# A helical minibinder against a CopG family regulator

The surface covered by the starting binder was a long helical stretch of a CopG family transcriptional regulator from Nostocales. It offered a stripe of leucine, valine and isoleucine side chains, interrupted by a histidine and edged with polar and charged groups. The binder was a 90-residue helical protein. Nothing was tested at the bench: all structures and changes in binding were computed.

Target sequence: MTDNMKADGQMAFRVSQALKDDFVKQVESEGKKPSQVMIELMVEYLSRKNENQVNLIELKQVIERHELEISQLKQQQSELVKKSAA

Starting binder: ESMAELMKTVGQWLVDDFYEILNEEENEEIDEAYAEFEEEIDAAEARLKAEGLDSEPTMMLVMLPILLEFQSKQIEIAKRKLAEREAAHH

Predicted starting complex, target first:
Amino acid sequence: MTDNMKADGQMAFRVSQALKDDFVKQVESEGKKPSQVMIELMVEYLSRKNENQVNLIELKQVIERHELEISQLKQQQSELVKKSAA
Amino acid sequence: ESMAELMKTVGQWLVDDFYEILNEEENEEIDEAYAEFEEEIDAAEARLKAEGLDSEPTMMLVMLPILLEFQSKQIEIAKRKLAEREAAHH
């Protein structure tokens, strides 16, 4: 009986014990499973090959900048409405 | 903070906030600009589907840089439109 909603593929590879231990320790300290993080890393790599490179630090900085700019635009629009009503 | 949470935040901005900031006529320029990014989004989606990599998390990860580039364009258009309103007021 095959599992009806499990991941069907399996990957295995050898790494140094020190790297494995460091990785597992860090991932579990974040409340995540090592397999989940490995899948996320595979997805990020494939995104780069599809010419949509992801640098999460840079993307977060862009998101934060856009949030500020949109908030400023909302305030400017509200002030222009108030001027028209006055 | 997860990528999924970041994508929901950006998606909310793309849909709701600019119709609050700009009127329908002003948003026509944003709609025209979106057409230029739509081809890029469709191509990325088609490529992911062809490779069997079209889960929602993967789609969001690949599309976020494209959506943020479009959002920069929305912001630039909105800044110009509000500056035009302000100049007309003076």

Binder helix 3 ran along the target from Leu59 to Leu80, while helix 1 met target Ile70, Leu73 and Lys74. Each candidate was made from the best design so far and compared with it.

## Helix 3 opposite target Leu59

The first candidate combined L64V and L68F, and computed binding went down. In helix 3, binder Leu64 had rested on target Leu59, and Leu68 on Leu59, Val62 and Ile63. The edited binder could not be placed reliably, so its contacts were unknown. A shorter branched side chain and a bulky ring may both have fitted this aliphatic stripe poorly, but their effects could not be separated. The starting design was retained.

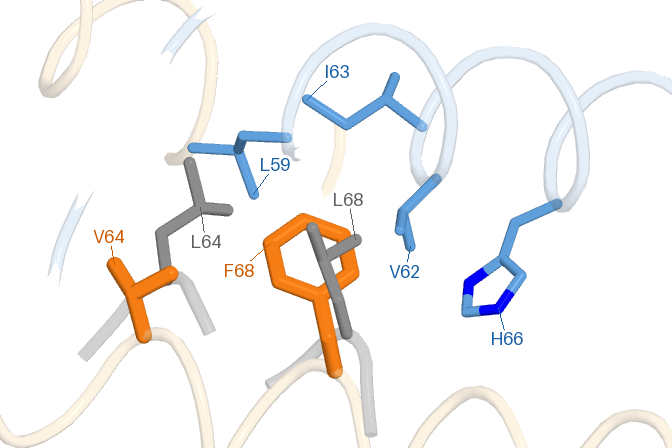
L68F and L64V near target Leu59, Val62, Ile63 and His66, with old side chains in gray, new ones in orange and target residues in blue. Each close-up shows one of several predicted models, with close polar atoms joined by dashes; the text counts only contacts that most of the models share.

The edit P65K was predicted to boost binding. Like the proline before it, binder Lys65 lay against target Leu59, and contacts appeared between binder Leu6 and target Lys60 and between binder Leu68 and target His66. Proline lacks the backbone NH that a helix uses for hydrogen bonding, so lysine probably regularized helix 3 while its carbon chain still covered the leucine. The edit was carried forward.

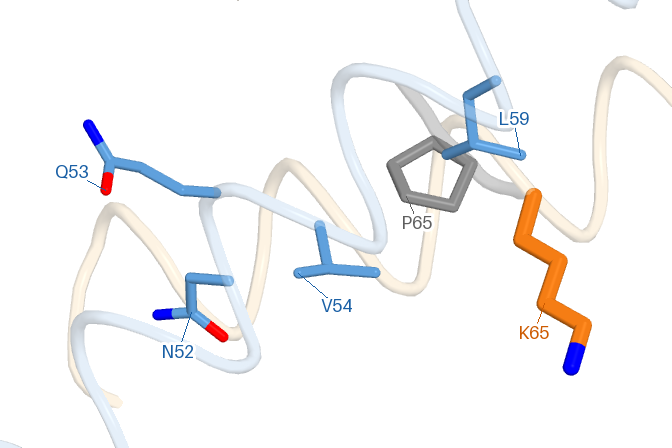
P65K beside target Asn52, Gln53, Val54 and Leu59.

## The amino terminus, position 61 and helix 2

With E1Q and L61N together, computed binding rose sharply. The binder's first residue only grazed the target, at Lys60 before and Arg14 afterwards. In helix 3, Leu61 had lain against target Asn52, Asn55 and Leu56, whereas Asn61 touched Leu46 and hydrogen-bonded to Asn55.

The binder also shifted. Helix 1 left target Leu56, Lys60 and Ile63, bringing binder Leu6 and Val10 onto target Met38 and binder Met7 onto target Met42. Covering these flexible, nonpolar methionines plausibly contributed to the gain, although this candidate alone could not apportion credit between the edits. Both were kept.

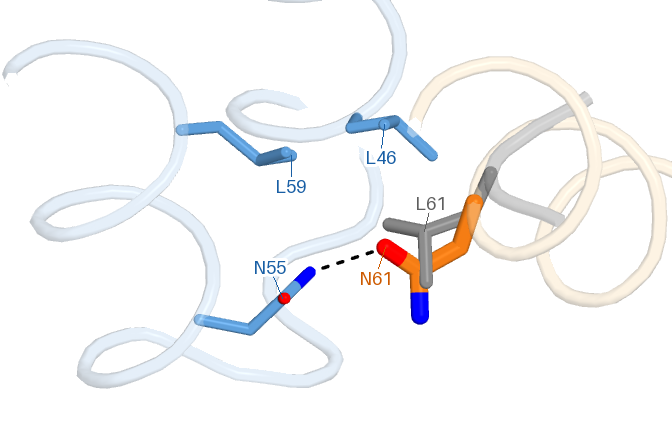
L61N near target Leu46, Asn55 and Leu59, with the old binder laid onto the new pose.

Computed binding went up with E39A, in helix 2. Neither the glutamate nor the alanine made a lasting contact with the target, so the interface did not explain the gain. Alanine favors helices, and removing a charge from this acidic segment may have steadied the binder. This became the best design so far.

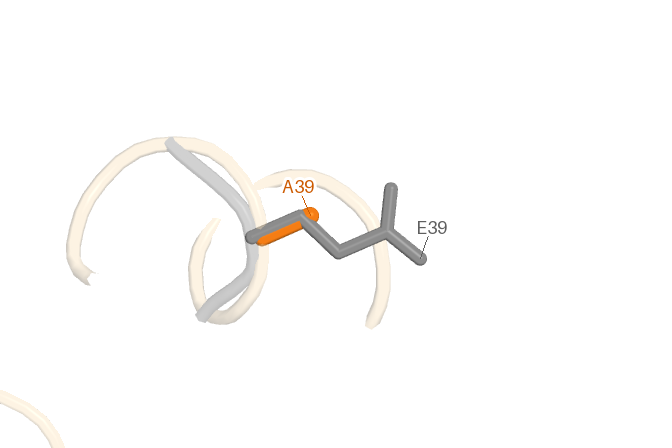
E39A, with no target residue close enough to be drawn.

## Side chains along helices 1 and 3

The next candidate, W13Y, was predicted to diminish binding greatly. Binder Trp13, in helix 1, had spanned target Lys20, Phe23, Val24, Pro34 and Ser35. Tyrosine held on to Val24, Pro34 and Ser35 but no longer reached Lys20 or Phe23, and a new contact between binder Arg85 and target Leu80 did not compensate. The site apparently needed the breadth of the indole ring, so tryptophan stayed.

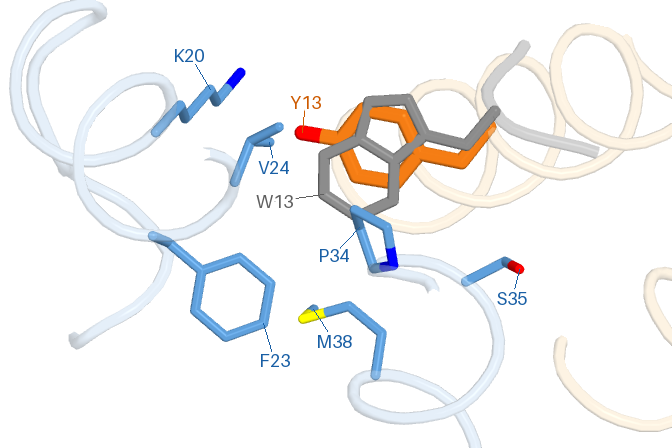
W13Y among target Lys20, Phe23, Val24, Pro34, Ser35 and Met38.

Q74L left computed binding essentially unchanged. Neither side chain at this helix 3 position engaged the target consistently. Elsewhere, binder Ile21 exchanged target Leu73 for Gln77, while binder Trp13 and Glu56 gained packing against target Met38 and Tyr45, respectively. With no partner to bury it against, the added hydrophobic surface seemed to offer little, and the edit was not adopted.

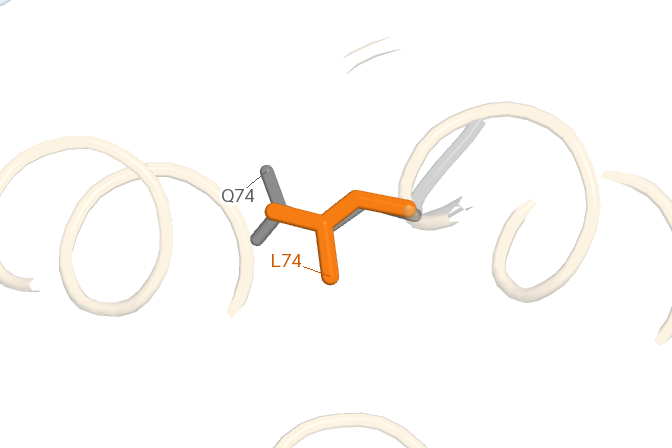
Q74L, with no target residue near enough to appear.

When F18V was paired with K79M, computed binding fell steeply. Binder Phe18 in helix 1 had covered target Ile70, and Lys79 in helix 3 had formed a salt bridge with target Glu69. No dependable arrangement of the new complex emerged. Valine has much less reach than phenylalanine, and methionine cannot pair with a carboxylate, so either edit could have been responsible. Both were dropped.

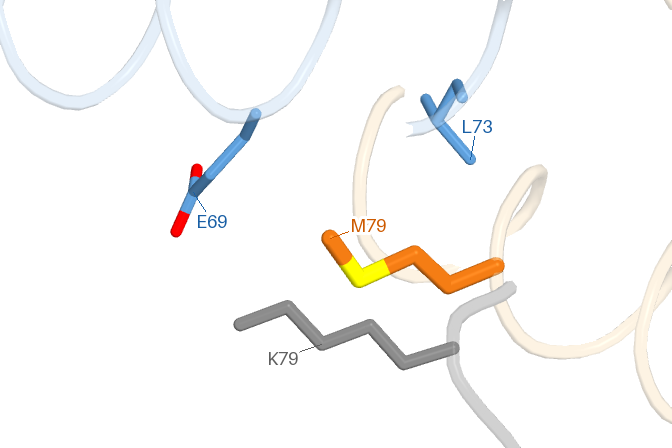
K79M beside target Glu69 and Leu73.

E20L with P57Q was predicted to diminish binding severely. Binder Glu20, in helix 1, had formed a salt bridge with target Lys74, but leucine merely brushed Gln77. Binder Pro57, early in helix 3, had nestled against target Tyr45 and Lys49, whereas glutamine found no regular partner. Nearby, binder Glu56 lost its hydrogen bond to target Tyr45, and Asn61 lost target Leu46. Either the missing charge pair or the loosened packing could have mattered, and the candidate was discarded.

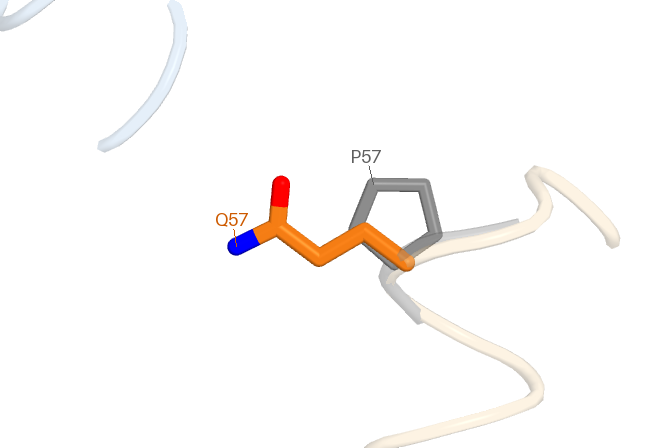
P57Q, with the old binder laid onto the new pose and no target residue close enough to be drawn.

A large drop in computed binding followed I21V and A83L. Binder Val21 still touched target Leu73 and Lys74, as isoleucine had, and position 83 in helix 3 only skimmed target Gln76 with either side chain. Yet the binder moved, and its Leu6, Met7 and Val10 came away from target Met38 and Met42. That loss probably outweighed new contacts along the long target helix, though the local contacts did not reveal which edit prompted the move. Neither was kept.

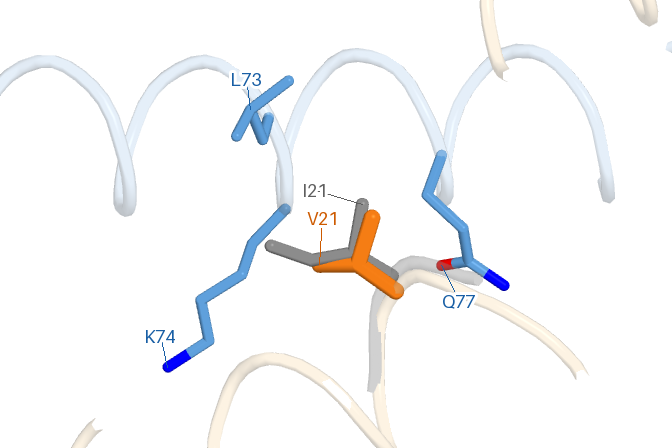
I21V near target Leu73, Lys74 and Gln77, with the old binder laid onto the new pose.

Computed binding went far down with S72F. Binder Ser72, in helix 3, had scarcely reached target His66, while phenylalanine leaned on target Arg65. The binder shifted, bringing its Leu14 and Asp17 to target His66 and again taking helix 1 off the methionines. The large ring appeared to favor a different seating of the binder, at a cost its new contact could not repay. Serine was retained.

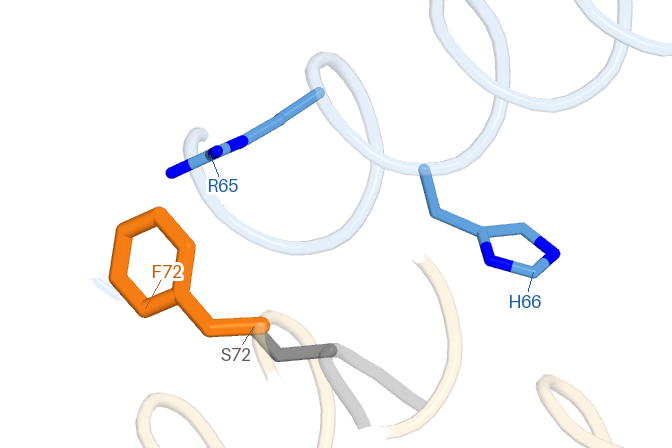
S72F beside target Arg65 and His66.

## The outer ends of the interface

E86N, near the end of helix 3, was predicted to diminish binding. Both side chains lay against target Leu80, so the contacts offered no clear cause. Asparagine is shorter and less suited to a helix than glutamate, which may have weakened this end of the binder. The edit was set aside.

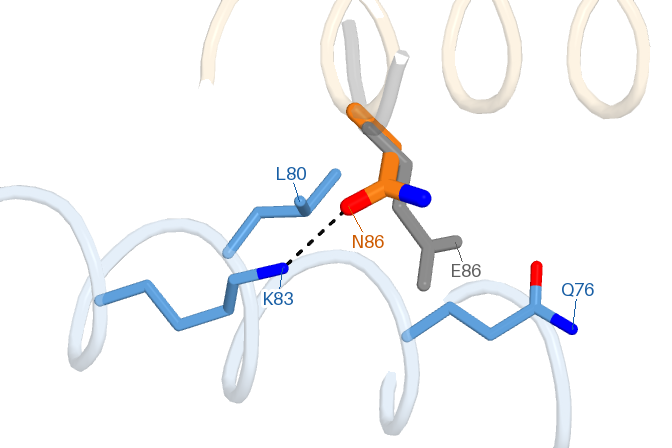
E86N near target Gln76, Leu80 and Lys83.

With V10P, computed binding dropped markedly. Binder Val10 had touched target Met38, and proline touched both Met38 and Met42, although binder Lys65 lost its contact with target Leu59. The likelier problem lay in the backbone: a proline within helix 1 would interrupt its hydrogen bonding just one turn before Trp13. Valine remained.

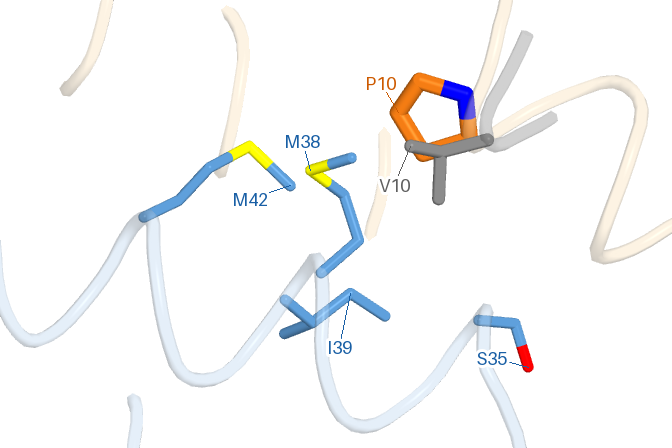
V10P facing target Ser35, Met38, Ile39 and Met42.

## The center of the interface and its rim

The helix 1 pair D17A and I21W was predicted to diminish binding substantially. Binder Asp17 had hydrogen-bonded to target Ser35, which the alanine side chain could not do. Binder Trp21 added target Ile70 to the Leu73 and Lys74 contacts of isoleucine, but the binder shifted and released Met38 and Met42. The lost polar anchor, the added bulk or both may have displaced it. Neither edit was carried forward.

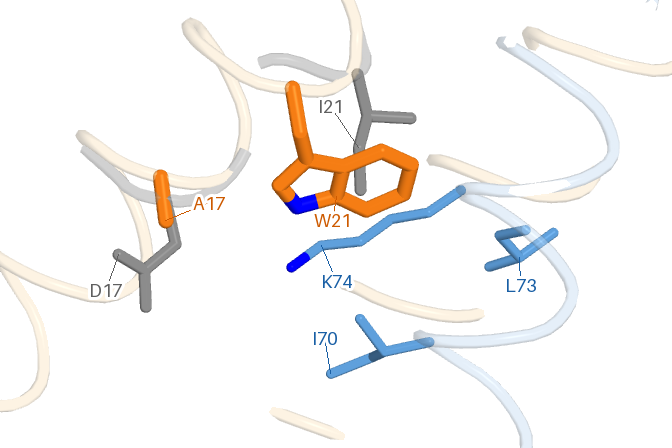
I21W and D17A, with target Ile70, Leu73 and Lys74 drawn and the old binder laid onto the new pose.

Combining V10I and N61S sent computed binding down. Binder Ile10 reached target Ser35 and Met42 as well as Met38. Binder Ser61 kept the contact with target Leu46 but lost the hydrogen bond to Asn55, perhaps because it was too short. That loss was a plausible cause, although crowding by the isoleucine could not be excluded. The best design so far stood.

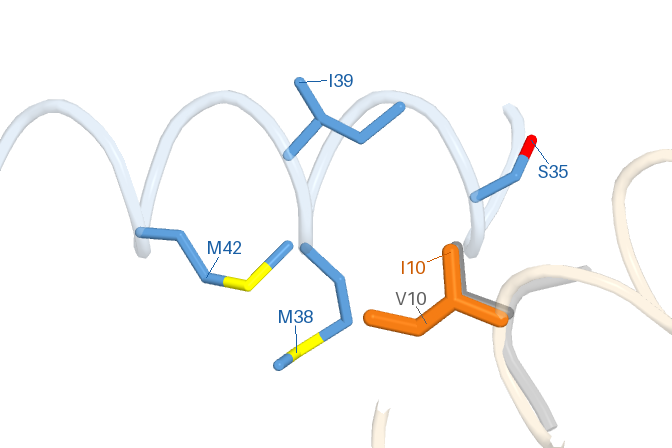
V10I facing target Ser35, Met38, Ile39 and Met42.

N61L, which restored the starting residue, was predicted to diminish binding by a wide margin. Leucine gave up both target Leu46 and the hydrogen bond to Asn55, making only glancing contact with Leu59. The binder shifted, and helix 1 left Met38 and Met42. Because this edit came alone, it suggested that position 61 had driven much of the earlier gain from E1Q and L61N. Asparagine stayed.

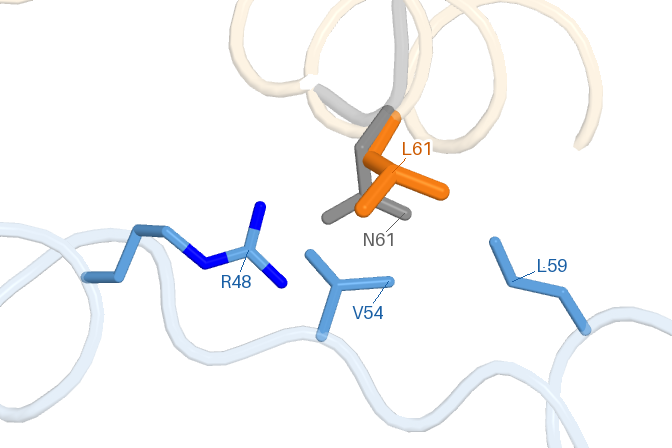
N61L near target Arg48, Val54 and Leu59, with the old binder laid onto the new pose.

Computed binding fell heavily with L67H. Histidine at this helix 3 position still met target Ile39, as leucine had. However, binder Asn61 lost target Leu46, and both Asn61 and Lys65 lost their hydrogen bonds to target Asn55. A rigid, polar ring probably sat poorly against isoleucine and disturbed the preceding turns of the helix. The edit was rejected.

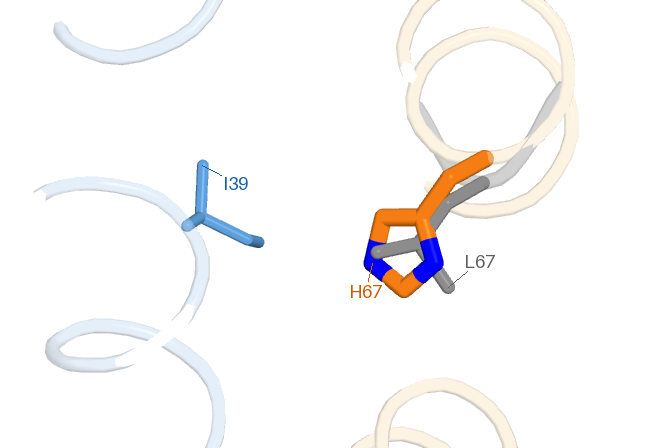
L67H against target Ile39.

N61E made no appreciable difference to computed binding. Binder Glu61 preserved both the packing on target Leu46 and the hydrogen bond to Asn55. Binder Lys65 lost its own bond to Asn55, while binder Glu56 gained packing against target Tyr45. Considered alongside serine and leucine, glutamate suggested that this position needed a polar group able to reach Asn55. Asn61 was retained.

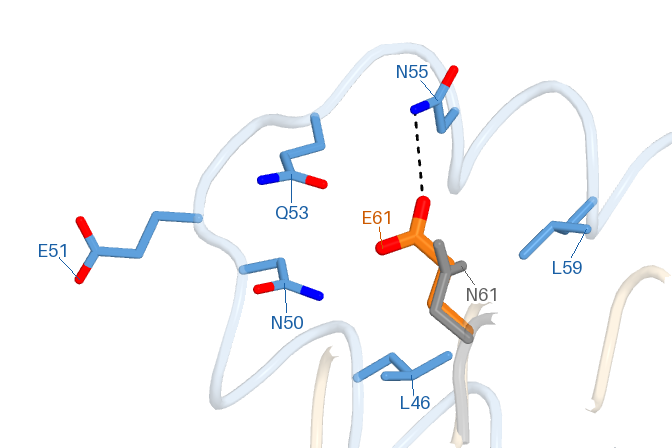
N61E among target Leu46, Asn50, Glu51, Gln53, Asn55 and Leu59.

With E86L, computed binding stayed about level. Leucine rested on target Leu80 as glutamate had, and binder Ile21 traded target Leu73 for Gln77. Charge therefore seemed dispensable at position 86. Leucine and glutamate both favor helices more than asparagine does, which could account for both results here. The edit was not taken up.

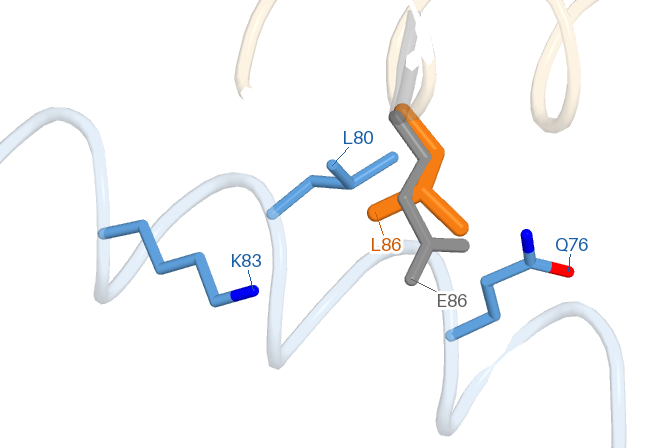
E86L near target Gln76, Leu80 and Lys83.

## The interface as a whole

The best design overall carried E1Q, E39A, L61N and P65K. Its computed binding was far above that of the starting design, and its interface was predicted with confidence.

Final binder: QSMAELMKTVGQWLVDDFYEILNEEENEEIDEAYAEFEAEIDAAEARLKAEGLDSEPTMMNVMLKILLEFQSKQIEIAKRKLAEREAAHH

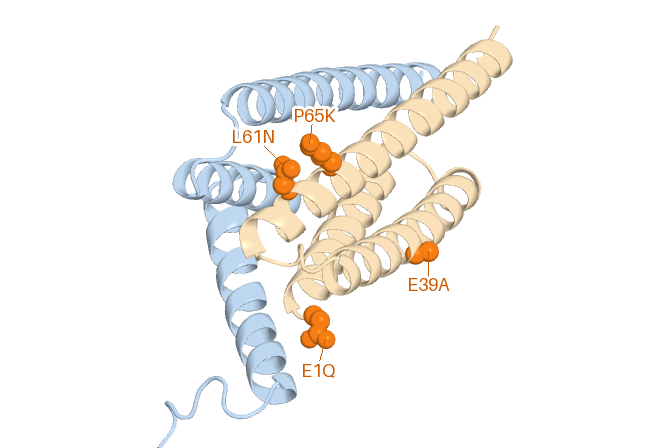
The whole final complex, with the target in pale blue, the binder in pale orange and the side chains that differ from the start as orange spheres.

The predictions favored a binder that covered both the long target helix and the surface around Met38 and Met42. In binder helix 1, this meant nonpolar Leu6, Met7 and Val10 on the methionines, and a broad tryptophan at position 13 reaching target Lys20 and Phe23. In helix 3, it meant a polar asparagine or glutamate at 61 bonding to target Asn55, lysine in preference to proline at 65, aliphatic leucine at 67 against target Ile39, and a small residue at 72. Glutamate or leucine served at 86, and alanine was preferred to glutamate at 39, away from the interface.

Other features were supported less directly, having been changed only in pairs. These were packing by binder Phe18, Ile21, Pro57, Leu64 and Leu68, the hydrogen bond from binder Asp17 to target Ser35, and the salt bridges from binder Glu20 and Lys79 to target Lys74 and Glu69, respectively.

The predictions disfavored proline at 10, tyrosine at 13, leucine at 61, histidine at 67, a bulky ring at 72 and asparagine at 86. Extra local contacts were a poor guide: every shift that took helix 1 off the target's methionines came with a large fall in computed binding.